The target is a zinc- or iron-chelating domain-containing protein from Desulfopila.

Target sequence: MGATGKCIPWQDKEEWSRVVVSITTAVGGLDWEVEDLRVTARQIEAWYTELDGLLNDLGAITCCDCTTVCCTMATVWYDLKDLLFLHLADNQLPKQQITKNADHTCVHLTSHGCCLNRCERPFICTWYICPAQKNALKRQKNDPGKEIFDLIAQLKTARKELKNRFADAFG

Starting minibinder: SYEDFTDREKQIFLELGRKLYRGASEEDIRKEVKKALPNGSEEEREEAFDLVKYFAEYIKYWVEN

Predicted starting complex, target first:
């Protein structure tokens, strides 16, 4: 994870396998503490579900005419917090890190959008609100952006808490 | 393959990784691996030791970041 142009972690499948074994073994070794972590993970999943509805509604306003699809413009990846959440929420861990096609588009982008469910995406795919979307939110009277940004802030906090409590078990 | 070790063996290796992170010598860790795999081949024991070192690196990452 140190070289310029190799900022994406665990791209090699052998590295990915070691990350998965490390996380699953570590979580499997927690005793009664793991239930508190799972409660946090289920809360994260619930907030993803609520946010998914709001972001899909926003995308219907801004993205049907968009010619600069974000998944073609950004590099995204799973981090430790993503994998902890997925495992603790009883989701199957991805088989490998996010990869791009030869044309630099995300492998999960289809003609109908991302083929991953909201909670299965790296958090950055949900956290990033593009300028067009921000402008659309500002033009509406009832401050619909507040609910979206509050949910994103809650997700950020809970993800950090999940990782910190996990790390404390090994300190 | 690391997936060939049992869950119990991986838990032992995780604890050995914790000991290695905390300063146990590699020689002592190798003795513990041999005890955990008494019927293991030299190849299996070396694979296990590599996994222990990997666990130590990940524990360092989790604790220090």
């Amino acid at each position: 994870m140190g070289a310029t142009g190799k900022c994406i972690p665990w791209q090699d499948k052998e590295e990915w396998s070691r990350v998965v074994v490390s996380i699953t073994t570590a979580v499997g070794g927690l005793d009664w503490e793991v239930e508190d972590l799972r409660v946090t993970a289920r809360q994260i999943e619930a907030w993803y579900t609520e946010l998914d509805g709001l972001l899909n509604d926003l995308g219907a306003i801004t993205c049907c005419d968009c010619t600069t699809v974000c998944c073609t413009m950004a590099t995204v990846w799973y981090d430790l917090k993503d994998l902890l959440f997925l495992h603790l929420a009883d989701n199957q861990l991805p088989k490998q890190q996010i990869t791009k096609n030869a044309d630099h588009t995300c492998v999960h982008l289809t003609s109908h959008g991302c083929c991953l469910n909201r909670c299965e995406r790296p958090f950055i795919c949900t956290w990033y609100i593009c300028p067009a979307q921000k402008n659309a939110l500002k033009r509406q009277k009832n401050d619909p952006g507040k609910e979206i940004f509050d949910l994103i802030a809650q997700l950020k906090t809970a993800r950090k808490e999940l990782k910190n409590r996990f790390a404390d078990a090994f300190g | 393959s690391y997936e060939d070790f049992t869950d119990r063996e991986k838990q032992i290796f995780l604890e050995l990784g914790r000991k290695l992170y905390r300063g146990a010598s590699e020689e002592d860790i190798r003795k513990e691996v041999k005890k955990a795999l008494p019927n293991g081949s030299e190849e299996e024991r070396e694979e296990a030791f590599d996994l222990v070192k990997y666990f130590a690196e990940y524990i360092k990452y989790w604790v220090e970041n």

Every structure and outcome here is computed, not measured.

## Mutant 1

Together, K10I and Y58D bring a large predicted reduction in binding. The binder's Ile10 rests on target Thr25, which lysine only grazed. Its Asp58 hydrogen-bonds to target Ser22 but gives up tyrosine's contact with Val19. The binder's Phe55 and Trp62 also lose packing, which may outweigh fresh contacts from its Leu14 and Tyr61. The starting design remains our template.

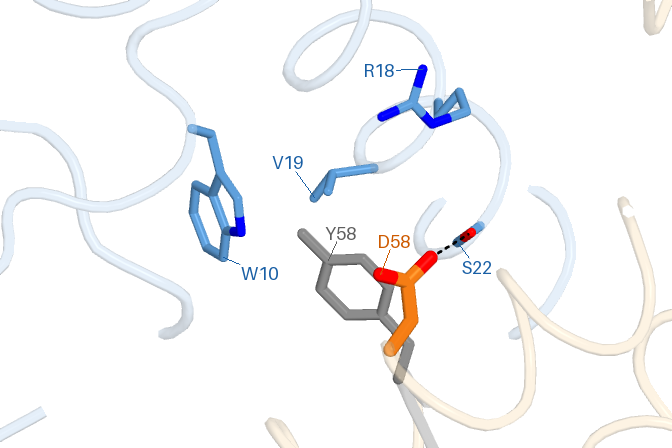
Y58D near target Val19 and Ser22, with the old side chain gray, the new one orange and target residues blue. The close-ups each come from a single predicted structure, whose polar contacts are dashed; some don't hold up in repeat predictions, and the text doesn't count them.

## Mutant 2

Under R22Q and Y54F, modelled affinity moves downward. The binder's Arg22 hydrogen-bonded to the backbone of target Gly171, and the shorter glutamine finds no steady partner. Its Phe54 still lies against target Arg18 and adds Val19. With other contacts shifting too, we cannot blame either mutation alone, and we keep neither.

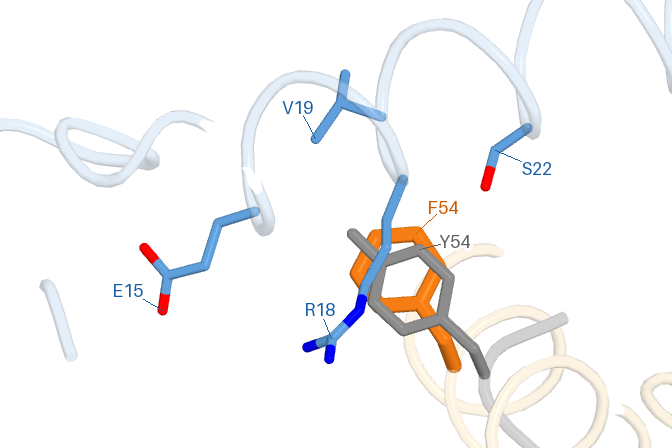
Y54F beside target Arg18 and Val19.

## Mutant 3

The calculation for R18Y suggests much poorer binding. The binder's own Arg18 lay against target Phe170; with tyrosine, no reliable bound arrangement emerges. Perhaps a rigid ring cannot fit where a flexible chain did. The template stands.

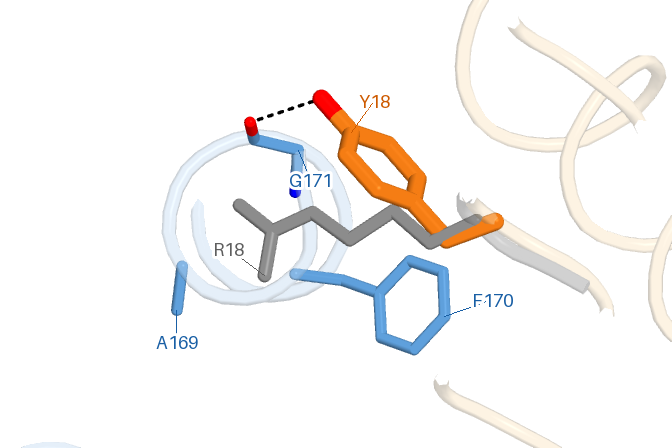
R18Y near target Phe170 and Gly171.

## Mutant 4

Next come Y2W, Y54W and F55Q, and the predicted hold is far looser. Both new tryptophans keep target Arg18 and reach further residues. But the binder's Gln55 trades phenylalanine's packing on target Val21, Ser22 and Thr25 for a hydrogen bond to Ser22, and its Trp62, Val63 and Asn65 lose contacts. Extra bulk apparently cannot compensate, so we discard the set.

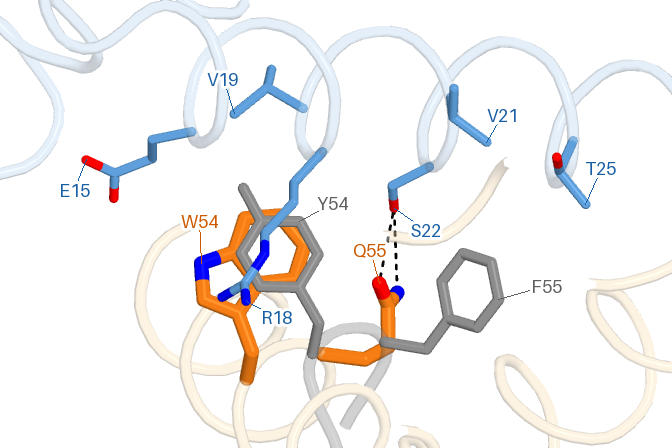
Y54W and F55Q against target Arg18, Val21, Ser22 and Thr25.

## Mutant 5

E3D, Q11D and R18K probably impair binding severely, and we drop them. The binder's Glu3 had no steady contact, but its Gln11 hydrogen-bonded to the backbone of target Thr25 and its Arg18 touched Phe170. Aspartate is shorter and cannot ordinarily donate a hydrogen bond, though without a trustworthy complex that explanation is a guess.

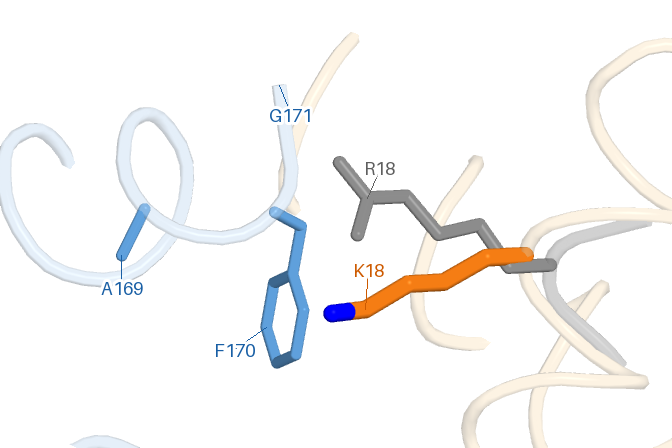
R18K near target Phe170 and Gly171.

## Mutant 6

For R18Q with R22K, the affinity prediction points up. The binder's Gln18 keeps arginine's packing on target Phe170 and adds a hydrogen bond to its backbone, a natural job for an amide. Its Lys22 loses the bond to Gly171 and merely brushes the target. The new bond may help, but the mutations are not separated. This pair becomes the template.

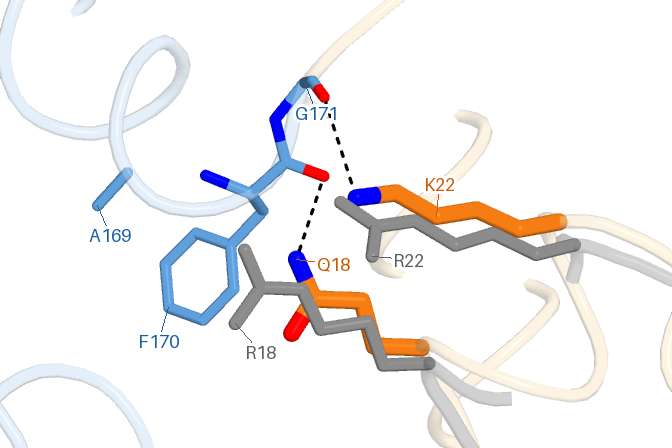
R18Q and R22K beside target Phe170 and Gly171.

## Mutant 7

The computed effect of Q18Y, Y54D and W62T is a steep reduction in binding, so the template stays. No dependable complex appears. The binder's Trp62 had covered target Ser22, Ile23, Ala26, Leu80, Phe166 and Phe170, a largely nonpolar surface that threonine is too small to span. Yet tyrosine at binder position 18 already fared badly alone, and position 54 gives up the ring that met target Arg18.

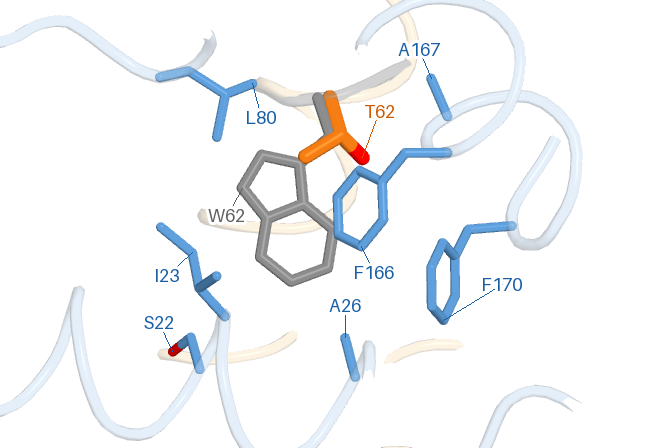
W62T laid onto the earlier design's pose, near target Ala26, Leu80, Phe166 and Phe170.

## Mutant 8

With Q11L and L14T, predicted affinity falls sharply, and we keep neither. Leucine's side chain cannot make the hydrogen bond from binder Gln11 to target Thr25. Threonine offers less nonpolar surface than binder Leu14 laid against Thr25 and Ala26. Either loss could explain why the binder finds no convincing placement.

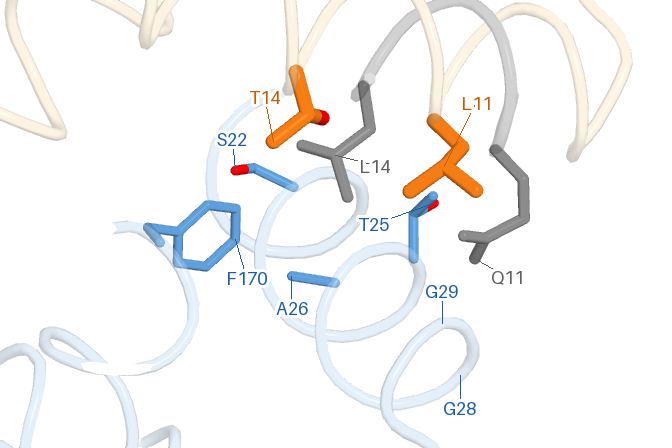
L14T and Q11L near target Thr25 and Ala26.

## Mutant 9

Modelling Y58D alone suggests better binding. The binder's tyrosine lay across target Arg18, Val19 and Ser22; aspartate touches only Ser22, but hydrogen-bonds to it. A carboxylate pairs well with a hydroxyl, and here that seems worth more than broad contact. Notice that this mutation was also in mutant 1, so that loss may reflect K10I or the different background. Asp58 joins the template.

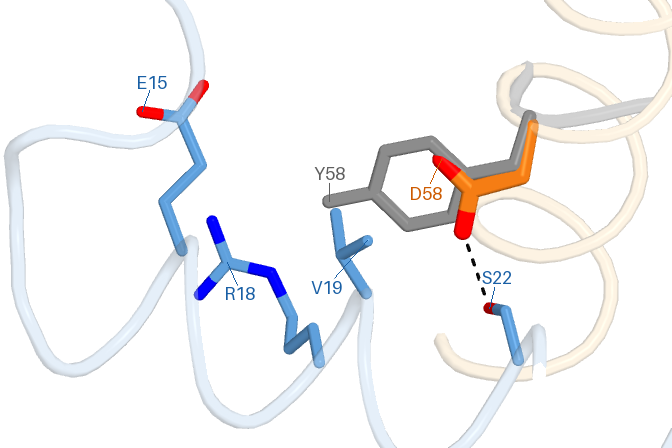
Y58D beside target Arg18, Val19 and Ser22.

## Mutant 10

Now take Y2K, K10R and Q18R: the modelled hold is neither tighter nor looser. The binder's Lys2 replaces tyrosine's packing on target Arg18 with a nearby like charge, while its Arg10 only skims Val21 and Thr25, as lysine did. Its Arg18 matches glutamine's packing and hydrogen bond at target Phe170, so either seems able to serve. We keep the template.

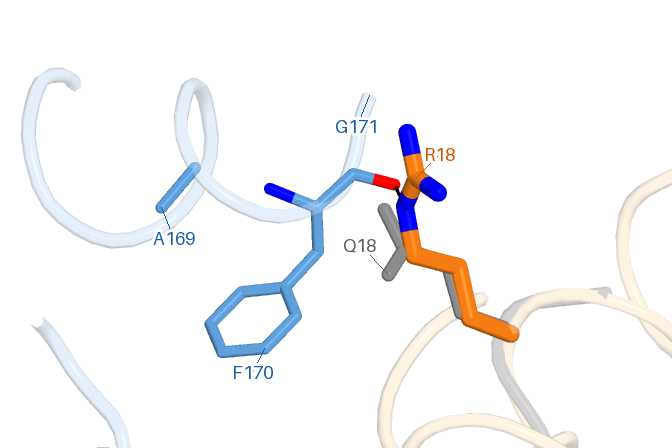
Q18R beside target Phe170.

## Mutant 11

L14K probably weakens binding greatly. The binder's Leu14 sat against target Thr25, Ala26 and Phe170, and with lysine the complex cannot be placed with confidence. Burying a charge on that mostly nonpolar patch is likely costly. Leucine stays.

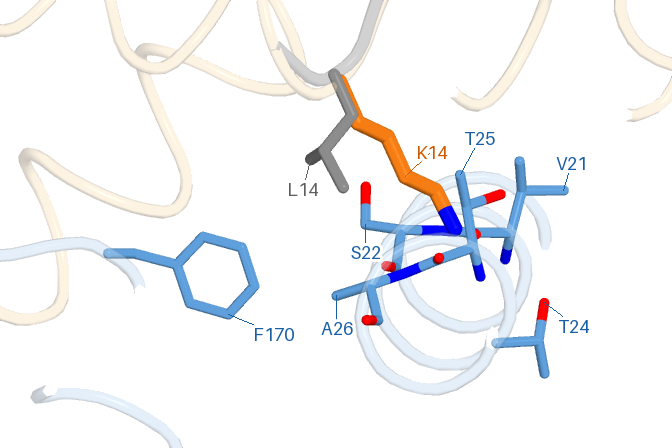
L14K laid onto the earlier design's pose, near target Thr25, Ala26 and Phe170.

## Mutant 12

L14K with D58N again gives much lower predicted affinity. The binder docks differently: its Lys14 has no steady contact, and its Asn58 bonds to the backbone of target Thr75 instead of to Ser22. Since L14K is damaging alone, we learn little about asparagine, and the template is unchanged.

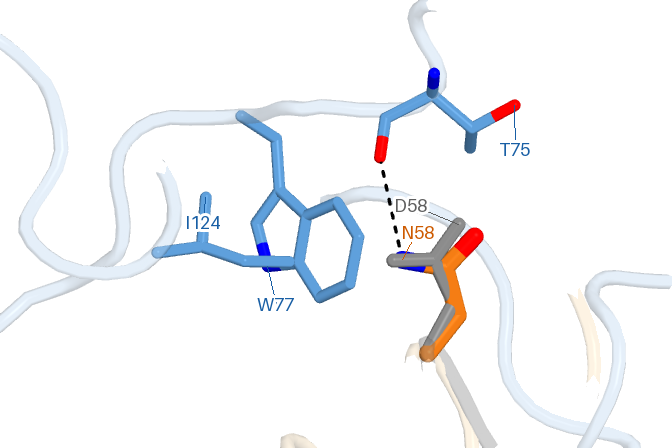
D58N near target Thr75, Trp77 and Ile124, with the old binder laid onto the new pose.

## Mutant 13

The predicted effect of Q18N, K19M and E47L is roughly neutral. The binder's Asn18 still touches target Phe170, but its hydrogen bond moves to the Gly171 backbone, so a shorter amide appears workable. Binder positions 19 and 47 make no lasting contact before or after. None is carried forward.

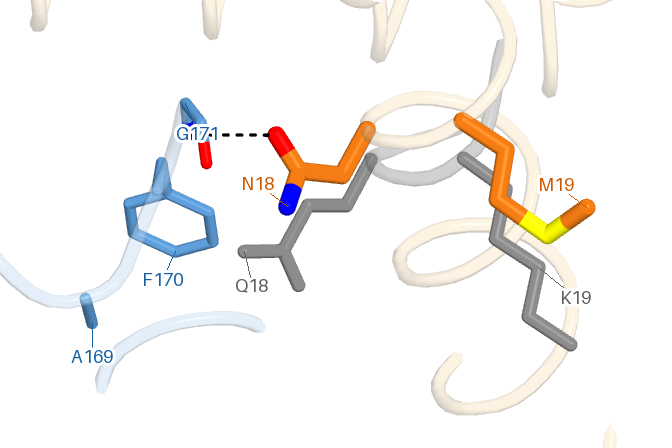
Q18N and K19M near target Phe170 and Gly171.

## Mutant 14

Under K19M, L51A and Y54H, computed affinity moves upward. The binder's His54 sits against target Arg18 as tyrosine did, and its positions 19 and 51 remain without steady partners. The contacts do not explain the gain, and no single mutation can claim it. All three enter the template.

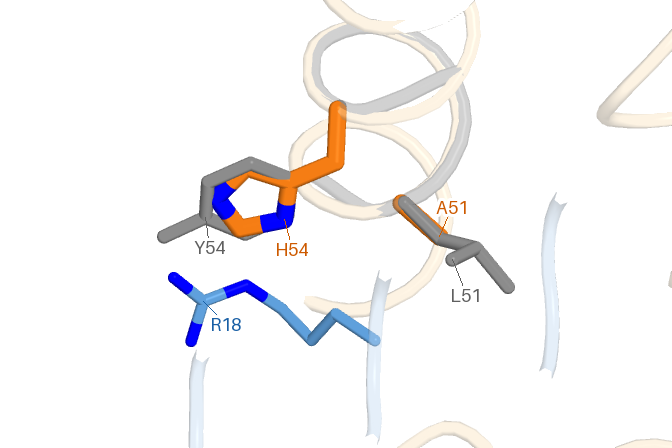
Y54H and L51A, with target Arg18.

## Mutant 15

Modelling E44K, E47A and A48G suggests essentially unchanged binding. These positions on the binder's third helix have no steady target contact in either form, which may be why even a charge reversal passes unnoticed. The template stays.

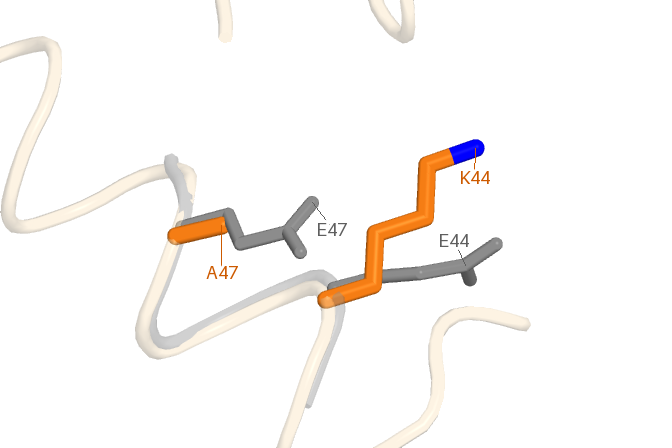
E44K and E47A, with no target residue close enough to draw.

## Mutant 16

D4I, E15A and E57G probably make no difference to binding. Each removes a negative charge from the binder, but neither the old nor the new side chains engage the target steadily. We leave them out.

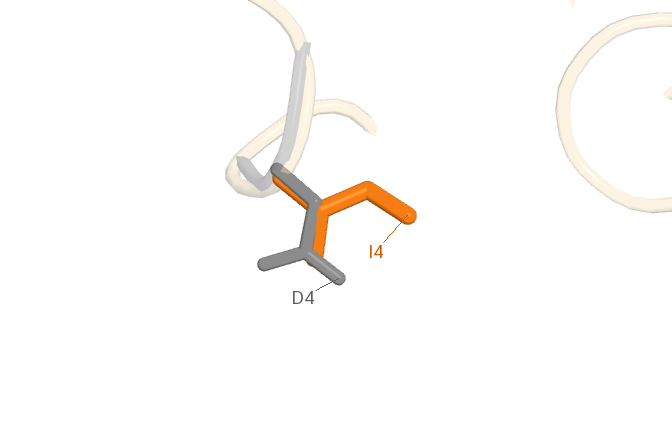
D4I, with no target residue close enough to draw.

## What the target wants

Our best design is mutant 14, carrying R18Q, K19M, R22K, L51A, Y54H and Y58D. It is predicted to bind far better than the start, with a confidently modelled interface.

Final sequence: SYEDFTDREKQIFLELGQMLYKGASEEDIRKEVKKALPNGSEEEREEAFDAVKHFAEDIKYWVEN

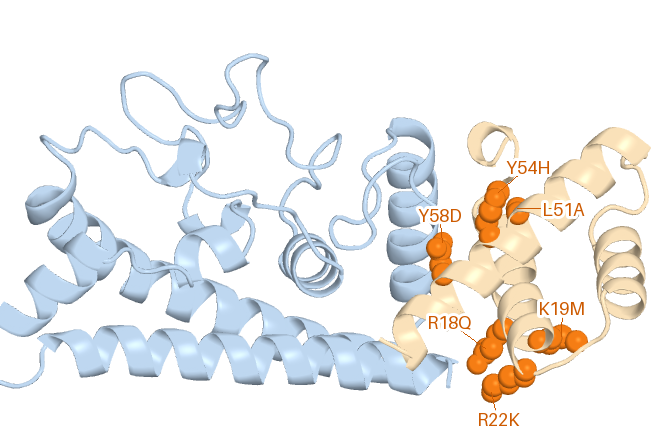
The final complex, with the target pale blue, the binder pale orange and the side chains that differ from the start as orange spheres.

The predictions favor a nonpolar center: binder Leu14 on target Thr25 and Ala26, Phe55 on Ser22 and Thr25, and Trp62 across the patch containing Ala26, Leu80, Phe166 and Phe170. The evidence is most direct for Leu14, since the other two changed only in combinations.

Around that center, they favor well-placed hydrogen bonds: binder Asp58 to target Ser22, Gln11 to the Thr25 backbone, and Gln18 to the Phe170 backbone, with arginine or asparagine apparently acceptable at position 18. Histidine at binder position 54 sits comfortably against target Arg18.

They argue against lysine at binder position 14, tyrosine at 18 and, more tentatively, small or polar replacements at 55 and 62. The mutations tried at binder positions 4, 15, 44, 47, 48 and 57 offer little predicted gain.